The target is a STAS/SEC14 domain-containing protein from a Gammaproteobacteria bacterium.

Target sequence: MIERNVYNKGQLIVTRLSGKVHGQEIFDHLFWLIDSHNIGEVKSNYDQVVYAEDIESITIDEADVHRIMEVSTGLGQARGRFRTAIVGVEPFGVKLAQLYQSLSQDAEREVELCDDLASAFAWLRYENPDPEKYR

Starting minibinder sequence: SEVARFAEGLDLSLDKDGNPVIIVRDPDTGELLYKEIVKKSEAKSPFDLQQRVLKSVLLAMVEWQKAQQ

Structure prediction before any mutation:
């Protein structure tokens, strides 16, 4: 399941992935981001928290991968400067951090791998937008 | 999580010509699930390479799911 909430007039998006996640849900979420940006509900330079710690499984086929990657690439190229904090993919994050270091980025870091939601909000410099929901 | 598991089997390297090599193995069995050699000319930005890595991991998960059927 993918749940999303918009805060700070479209400047902050919190996305939670939990349980069984299907490729169609990933595609639908990315398409929702495009639509929300096009109608002005989400800013082009929004910050994002992705909470992925509660994923049990991902069900995906090759066709899903191709269309997800096409939309994701187009979304990343069309957006302004943004930051993404990710919780719950620590082994993947280590490999990606090593990749980023080898690419010699001089610009502000665009992705941070966080241990918990509190660290994610702190890195983005946001107060927790819903303390009861995001404990 | 299932994503974290396949990320553990991820190997990122450069060949002798500077081409990125992406290998994804099953971390439990060592089985090769997916391999891609990215032409250096196609990896012009950190973003382009990140997308190729993400694609490779997702395709490795597809191959693993096929093997479970």

All structures and binding changes described here are computed predictions, not laboratory measurements.

Swapped together into the starting binder, aspartate in place of Ser1, methionine in place of Ala4 and leucine in place of Pro46 impair predicted binding. Ser1 originally grazes the target's Ile55 and Gly88, while Ala4 and Pro46 make no consistent contact. The mutant cannot be placed reliably on the target, so no single mutation can be blamed. The starting design remains the running best.

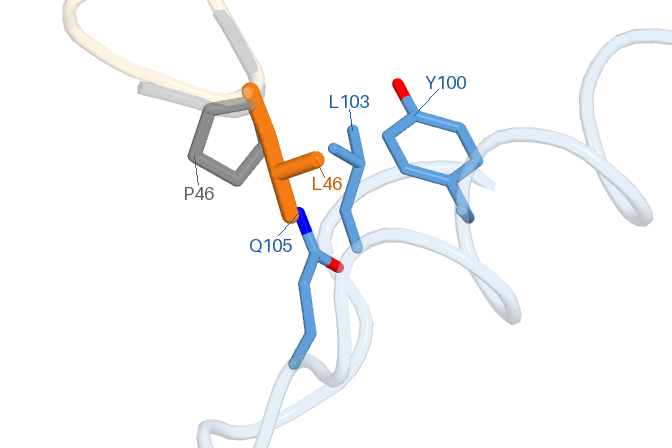
Leucine in place of Pro46, overlaid on the earlier design's pose near target Tyr100, Leu103 and Gln105, with the old side chain gray, the new one orange and target residues blue. The close-ups each come from a single predicted structure, whose polar contacts are dashed; the description keeps to bonds found in a majority of the models.

Given arginine in place of Gln50, in the binder's second helix, the mutant is expected to roughly equal the running best in binding. Arginine still rests against the target's Tyr100, but gives up glutamine's hydrogen bond to it and sits near the like-charged target Arg109. The binder shifts, gaining packing on target Gln77 and Tyr100 and losing it on Leu99. These changes may cancel out, and the mutation is not kept.

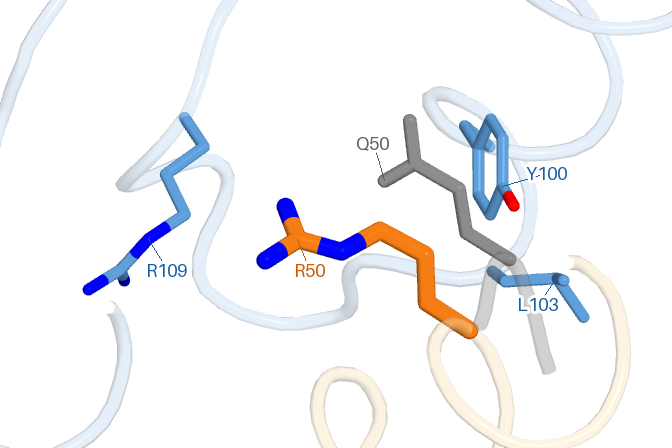
Arginine in place of Gln50, with target Tyr100, Leu103 and Arg109.

When aspartate is introduced in place of Gln65, near the end of the second helix, the modelled complex is weaker. Glutamine hydrogen-bonds to the backbone of target Ile58 and Ile60, whereas the mutant has no dependable pose. Aspartate is shorter, cannot donate a hydrogen bond and brings negative charge to an acidic stretch of the target, any of which could contribute. Gln65 stays for this round.

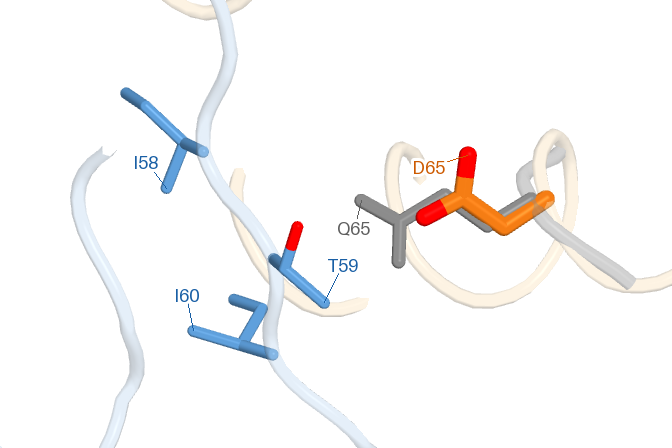
Aspartate in place of Gln65, with target Ile58, Thr59 and Ile60.

Tryptophan in place of Gln65 shifts predicted binding strongly for the better. The ring lies against target Thr59, replacing glutamine's hydrogen bonds. The binder's N-terminus also resettles: Ser1 meets target Glu56, Glu2 trades its bond to Ile58 for a backbone-to-backbone bond with Glu56, and Val3 reaches Ser57. Binder Leu49 loses touch with target Leu99. The gain may owe as much to this rearrangement as to the ring itself. This mutant becomes the running best.

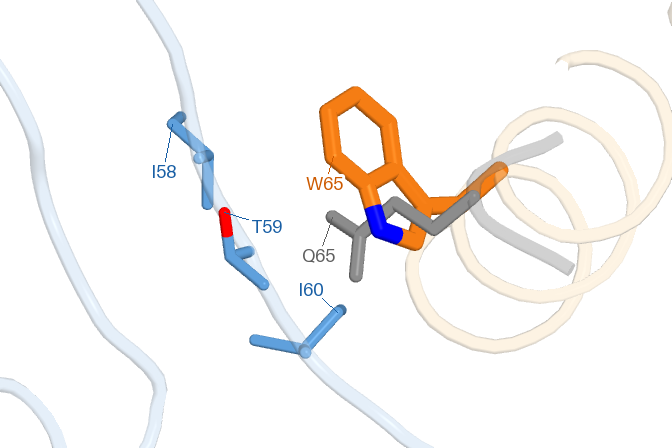
Tryptophan in place of Gln65, with target Ile58, Thr59 and Ile60.

Swapped into the running best, tyrosine in place of Val3, in the first helix, does not appreciably alter predicted binding. Both side chains sit against target Ile55, Ile58, Glu90 and Phe92. Tyrosine loses the contact with Ser57 but hydrogen-bonds to Glu90 and, through its backbone, to Glu56. The site appears to accept a larger ring without rewarding it, and valine is retained.

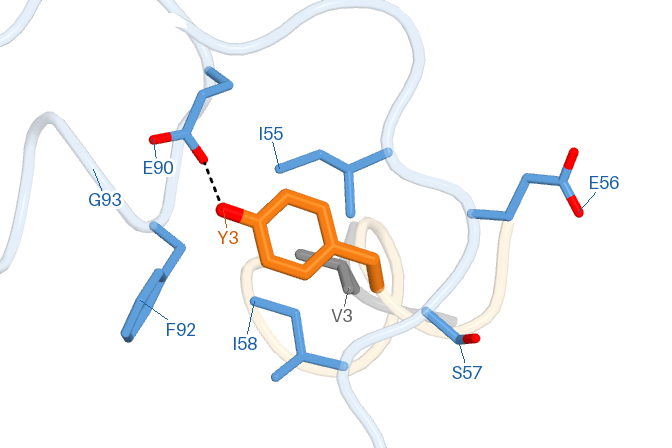
Tyrosine in place of Val3, with target residues including Ile55, Glu56, Ile58, Glu90 and Phe92.

Given valine in place of Pro20, aspartate in place of Phe47 and valine in place of Leu54, the mutant is expected to fall short of the running best. In the second helix, Phe47 covers target Thr73, Gly76 and Arg109, whereas aspartate abandons that surface and lies near the like-charged Glu108. Val20, in the second strand, adds target Leu99 to its contact with Leu103, and Val54 adds Tyr100 to Met69. Binder Gln50 and Gln51 lose hydrogen bonds to target Tyr100 and Thr73. Removing the aromatic ring is a plausible cause, but it is not tested alone. All three mutations are dropped.

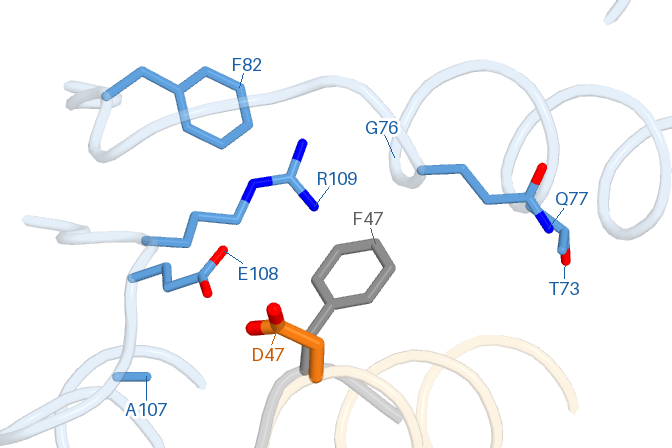
Aspartate in place of Phe47, with target residues including Thr73, Gly76, Glu108 and Arg109.

When arginine is introduced in place of Gln50, now alongside Trp65, the modelled complex is tighter. The packing and backbone hydrogen bond with target Tyr100 persist, and the long side chain adds a hydrogen bond to the backbone of target Arg109. That bond is absent from the earlier, neutral Arg50 mutant, which suggests that arginine helps only when the pose lets it reach this partner. Arg50 joins the running best.

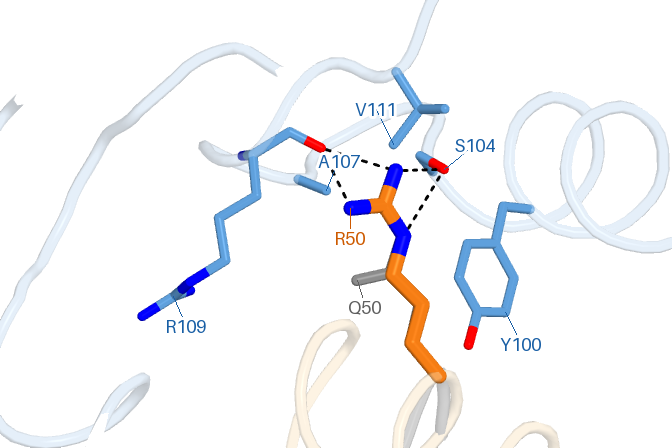
Arginine in place of Gln50, with target Tyr100, Ser104, Ala107, Arg109 and Val111.

Arginine in place of Ser1, tyrosine in place of Arg50 and glycine in place of Gln51, taken together, shift predicted binding sharply for the worse. Arg1 only brushes target Glu56, on which serine rests. Tyr50 keeps the Tyr100 contacts and reaches target Leu103, but forfeits the bond to Arg109. Gly51 has no side chain to replace glutamine's packing on target Met69 or its hydrogen bonds to Ser72 and Thr73, and may also destabilize the helix. Binder Glu2, Val3 and Phe47 lose contacts too, although Phe47 gains target Phe82. The loss cannot be apportioned, and the set is discarded.

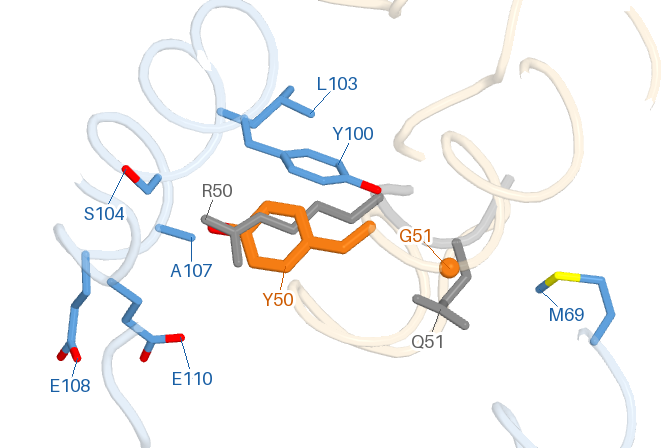
Tyrosine in place of Arg50 and glycine in place of Gln51, with target residues including Met69, Tyr100 and Leu103.

Swapped into the running best, glutamine in place of Glu2 makes no real difference to predicted binding. Glutamate lies against target Ser57 and shares a backbone hydrogen bond with Glu56, while glutamine only skims both. Neither the charge nor these contacts seem decisive here, and the mutation is not adopted.

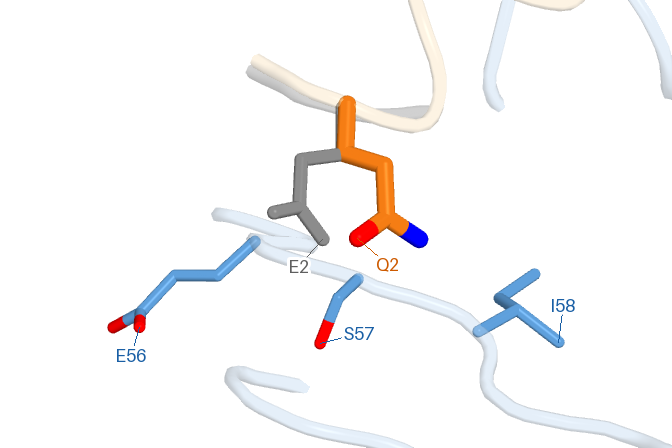
Glutamine in place of Glu2, with target Glu56, Ser57 and Ile58.

Given arginine in place of Ser13, in the first strand, the mutant is expected to bind about as well as the running best. Either residue makes only glancing contact with target Leu99, so the added length and charge apparently find no partner. Binder Val57 picks up target Phe92 without evident benefit. Serine stays.

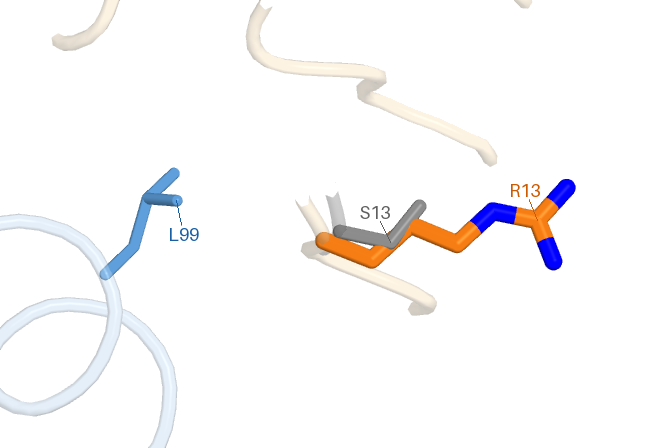
Arginine in place of Ser13, with target Leu99.

When valine is introduced in place of Ile37, in the third strand, predicted affinity is essentially no different. Neither side chain has a lasting contact with the target, which probably explains why removing a methyl group matters so little. The running best is unchanged.

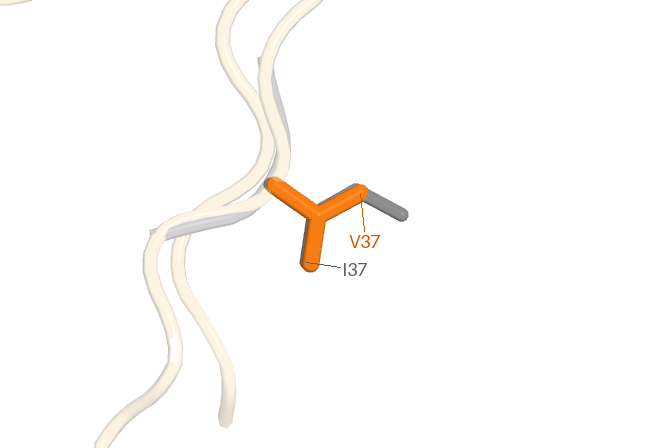
Valine in place of Ile37, with no target residue near enough to show.

Serine in place of Val62, in the second helix, greatly weakens predicted binding. Valine packs against target Ile60 and Asp61, and serine exchanges this for a hydrogen bond to the Ile60 backbone. Farther away, binder Leu12, Leu14 and Phe47 lose target Leu96, Leu99 and Arg109, respectively. A small polar group seems a poor substitute for nonpolar bulk here, even when it finds a partner. Valine is kept.

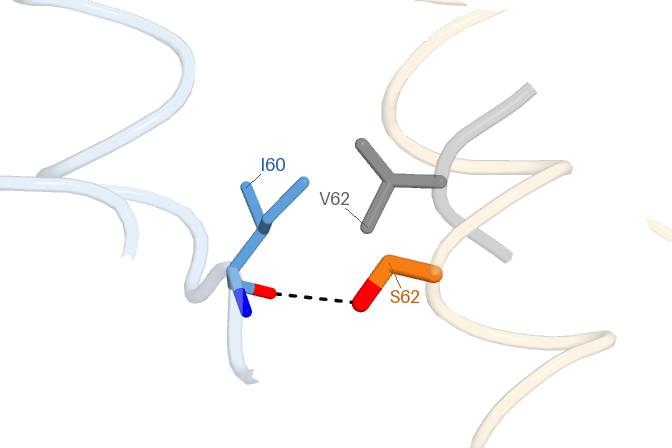
Serine in place of Val62 beside target Ile60, with the previous binder overlaid on the new pose.

Swapped into the running best, glutamate in place of Leu58 severely impairs predicted binding. From the middle of the second helix, leucine packs on target Ile60 and Val65, while the mutant settles into no reliable arrangement. Forcing a carboxylate into this hydrophobic site, near target Asp61 and Asp64, is the likely cost. The mutation is rejected.

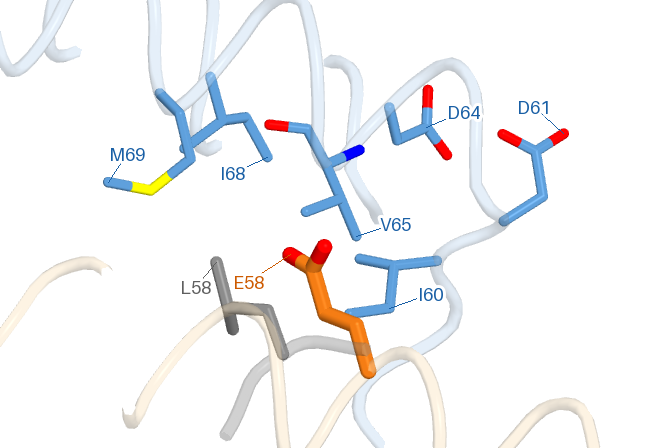
Glutamate in place of Leu58, overlaid on the earlier design's pose, with target Ile60, Asp61, Asp64, Val65, Ile68 and Met69.

Given phenylalanine in place of Leu49, early in the second helix, the mutant is expected to roughly match the running best. Both residues lean on target Leu103. Binder Val53 and Val57 gain packing on target Leu99, Phe92 and Leu96, while binder Leu12, Leu14 and Phe47 each lose some. Hydrophobic contact appears to be redistributed without net gain, and leucine remains.

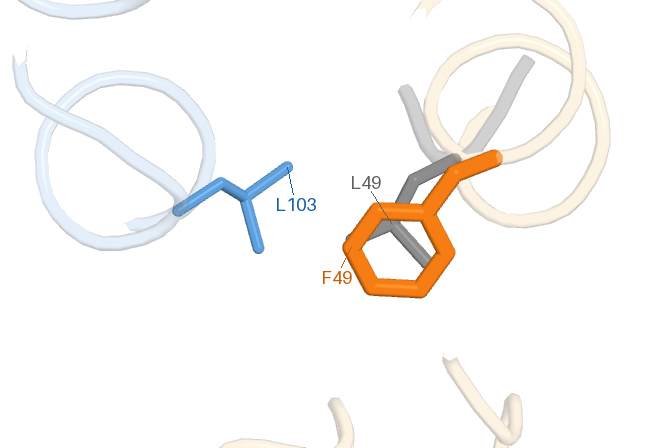
Phenylalanine in place of Leu49, with target Leu103.

When tryptophan is introduced in place of Leu54, the modelled complex is weaker. The ring keeps leucine's contact with target Met69 and extends to Leu96, and binder Ser1, Val57 and Leu58 gain contacts. However, binder Val3 leaves target Phe92, and Arg50 loses its bond to target Arg109. The extra bulk may nudge the binder out of a better fit. Leu54 is retained.

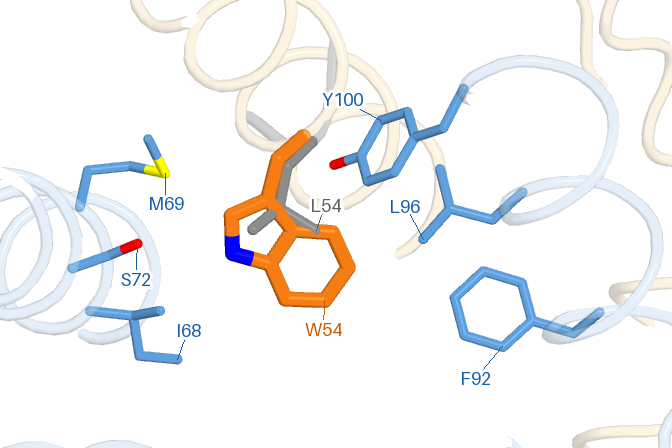
Tryptophan in place of Leu54, with target residues including Met69, Leu96 and Tyr100.

Valine in place of Phe6, tryptophan in place of Met61 and leucine in place of Val62 together shift predicted binding unfavorably. Val6, in the first helix, still touches target Phe92. Trp61 preserves methionine's packing on target Ile58, Ile60 and Phe92 and adds a hydrogen bond to the Ile58 backbone. Leu62 trades target Ile60 for Glu62. Elsewhere, binder Leu10, Pro46 and Val57 gain contacts, while Val3, Leu49 and Arg50 lose them. These mixed changes point to no single cause, and none of the mutations is carried forward.

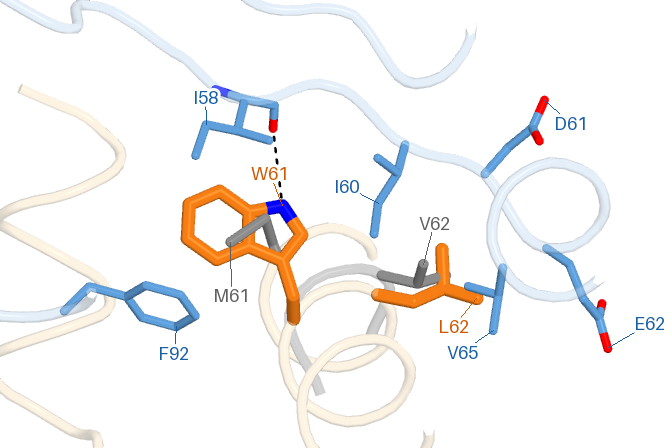
Tryptophan in place of Met61 and leucine in place of Val62, with target Ile58, Ile60, Asp61, Glu62, Val65 and Phe92.

Swapped into the running best, glutamine in place of Glu2, aspartate in place of Ala4 and glutamine in place of Trp65 boost predicted binding. Gln2 keeps glutamate's contacts with target Glu56 and Ser57. Trp65, which by now hydrogen-bonds to the backbone of target Ile58, gives way to a glutamine that bonds to both Ile58 and Ile60. Binder Val57 gains target Phe92, and Pro20 loses Leu103. Asp4, replacing a residue with no steady contact, lies near the like-charged target Glu90, as binder Glu63 now does with target Glu62. Since glutamine at position 2 is neutral alone and tryptophan earlier outperforms glutamine at 65, the contacts do not fully explain the gain. All three mutations enter the running best.

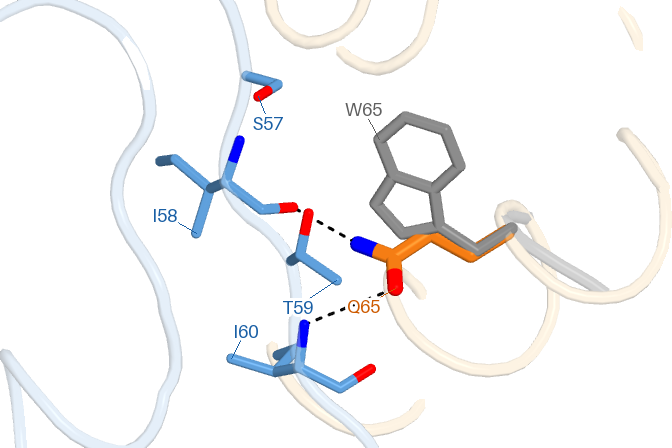
Glutamine in place of Trp65, with target Ser57, Ile58, Thr59 and Ile60.

Given isoleucine in place of Leu12, in the first strand, the mutant is expected to fall far short of the running best. Leucine nestles against target Lys95, Leu96 and Leu99, but isoleucine holds none of them. The binder's N-terminal region moves: Ser1 and Gln2 leave target Glu56 and Ser57, and Ser1, Val3 and Glu8 meet target Phe92, Leu96 and Lys95. Because the two side chains are isomers, shape is the probable cause, with isoleucine branching closer to the backbone. Leucine is kept.

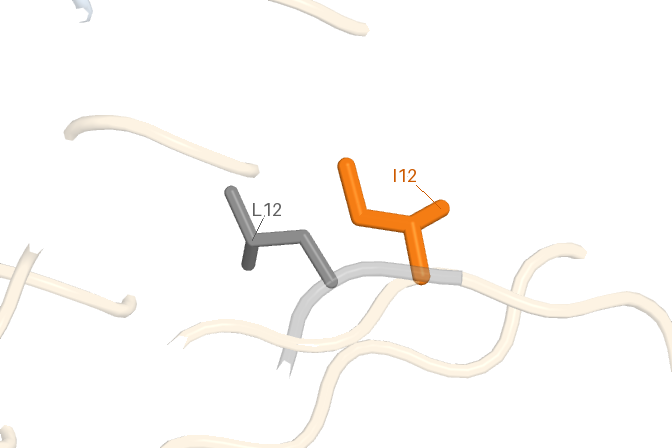
Isoleucine in place of Leu12, with the previous binder overlaid on the new pose and no target residue near enough to show.

The overall best design carries glutamine in place of Glu2, aspartate in place of Ala4 and arginine in place of Gln50, with position 65 back to glutamine. Its interface is modelled with confidence, and it is predicted to bind far better than the starting design.

Final sequence: SQVDRFAEGLDLSLDKDGNPVIIVRDPDTGELLYKEIVKKSEAKSPFDLRQRVLKSVLLAMVEWQKAQQ

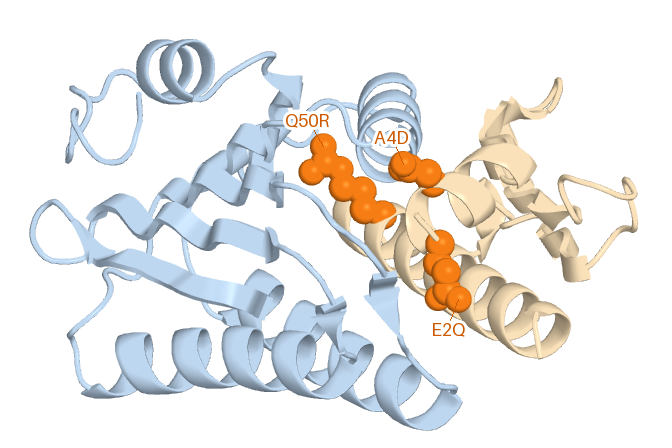
The whole final complex, with the target pale blue, the binder pale orange and the side chains that differ from the start as orange spheres.

Against this target, the predictions favor closely fitted nonpolar side chains with hydrogen bonds around them. The clearest preferences are for binder Leu58 on target Ile60 and Val65, binder Val62 on target Ile60 and Asp61, binder Leu12 on target Lys95, Leu96 and Leu99, and binder Leu54 on target Met69. Binder Val3, Phe6 and Met61 cover target Phe92, and positions 3 and 49 tolerate an aromatic ring without profiting from it.

Among polar contacts, the predictions favor arginine at binder position 50, provided it reaches the backbone of target Arg109. Position 65 accepts glutamine or tryptophan along the target's Ile58 to Ile60 strand, depending on the surrounding sequence. Binder Phe47 and Gln51, near target Thr73, also appear worth keeping, although each is changed only in combination. The substitutions tested alone at positions 2, 13 and 37 matter little. The predictions disfavor acidic side chains at 58 and 65, serine at 62, tryptophan's bulk at 54 and even the subtle change to isoleucine at 12.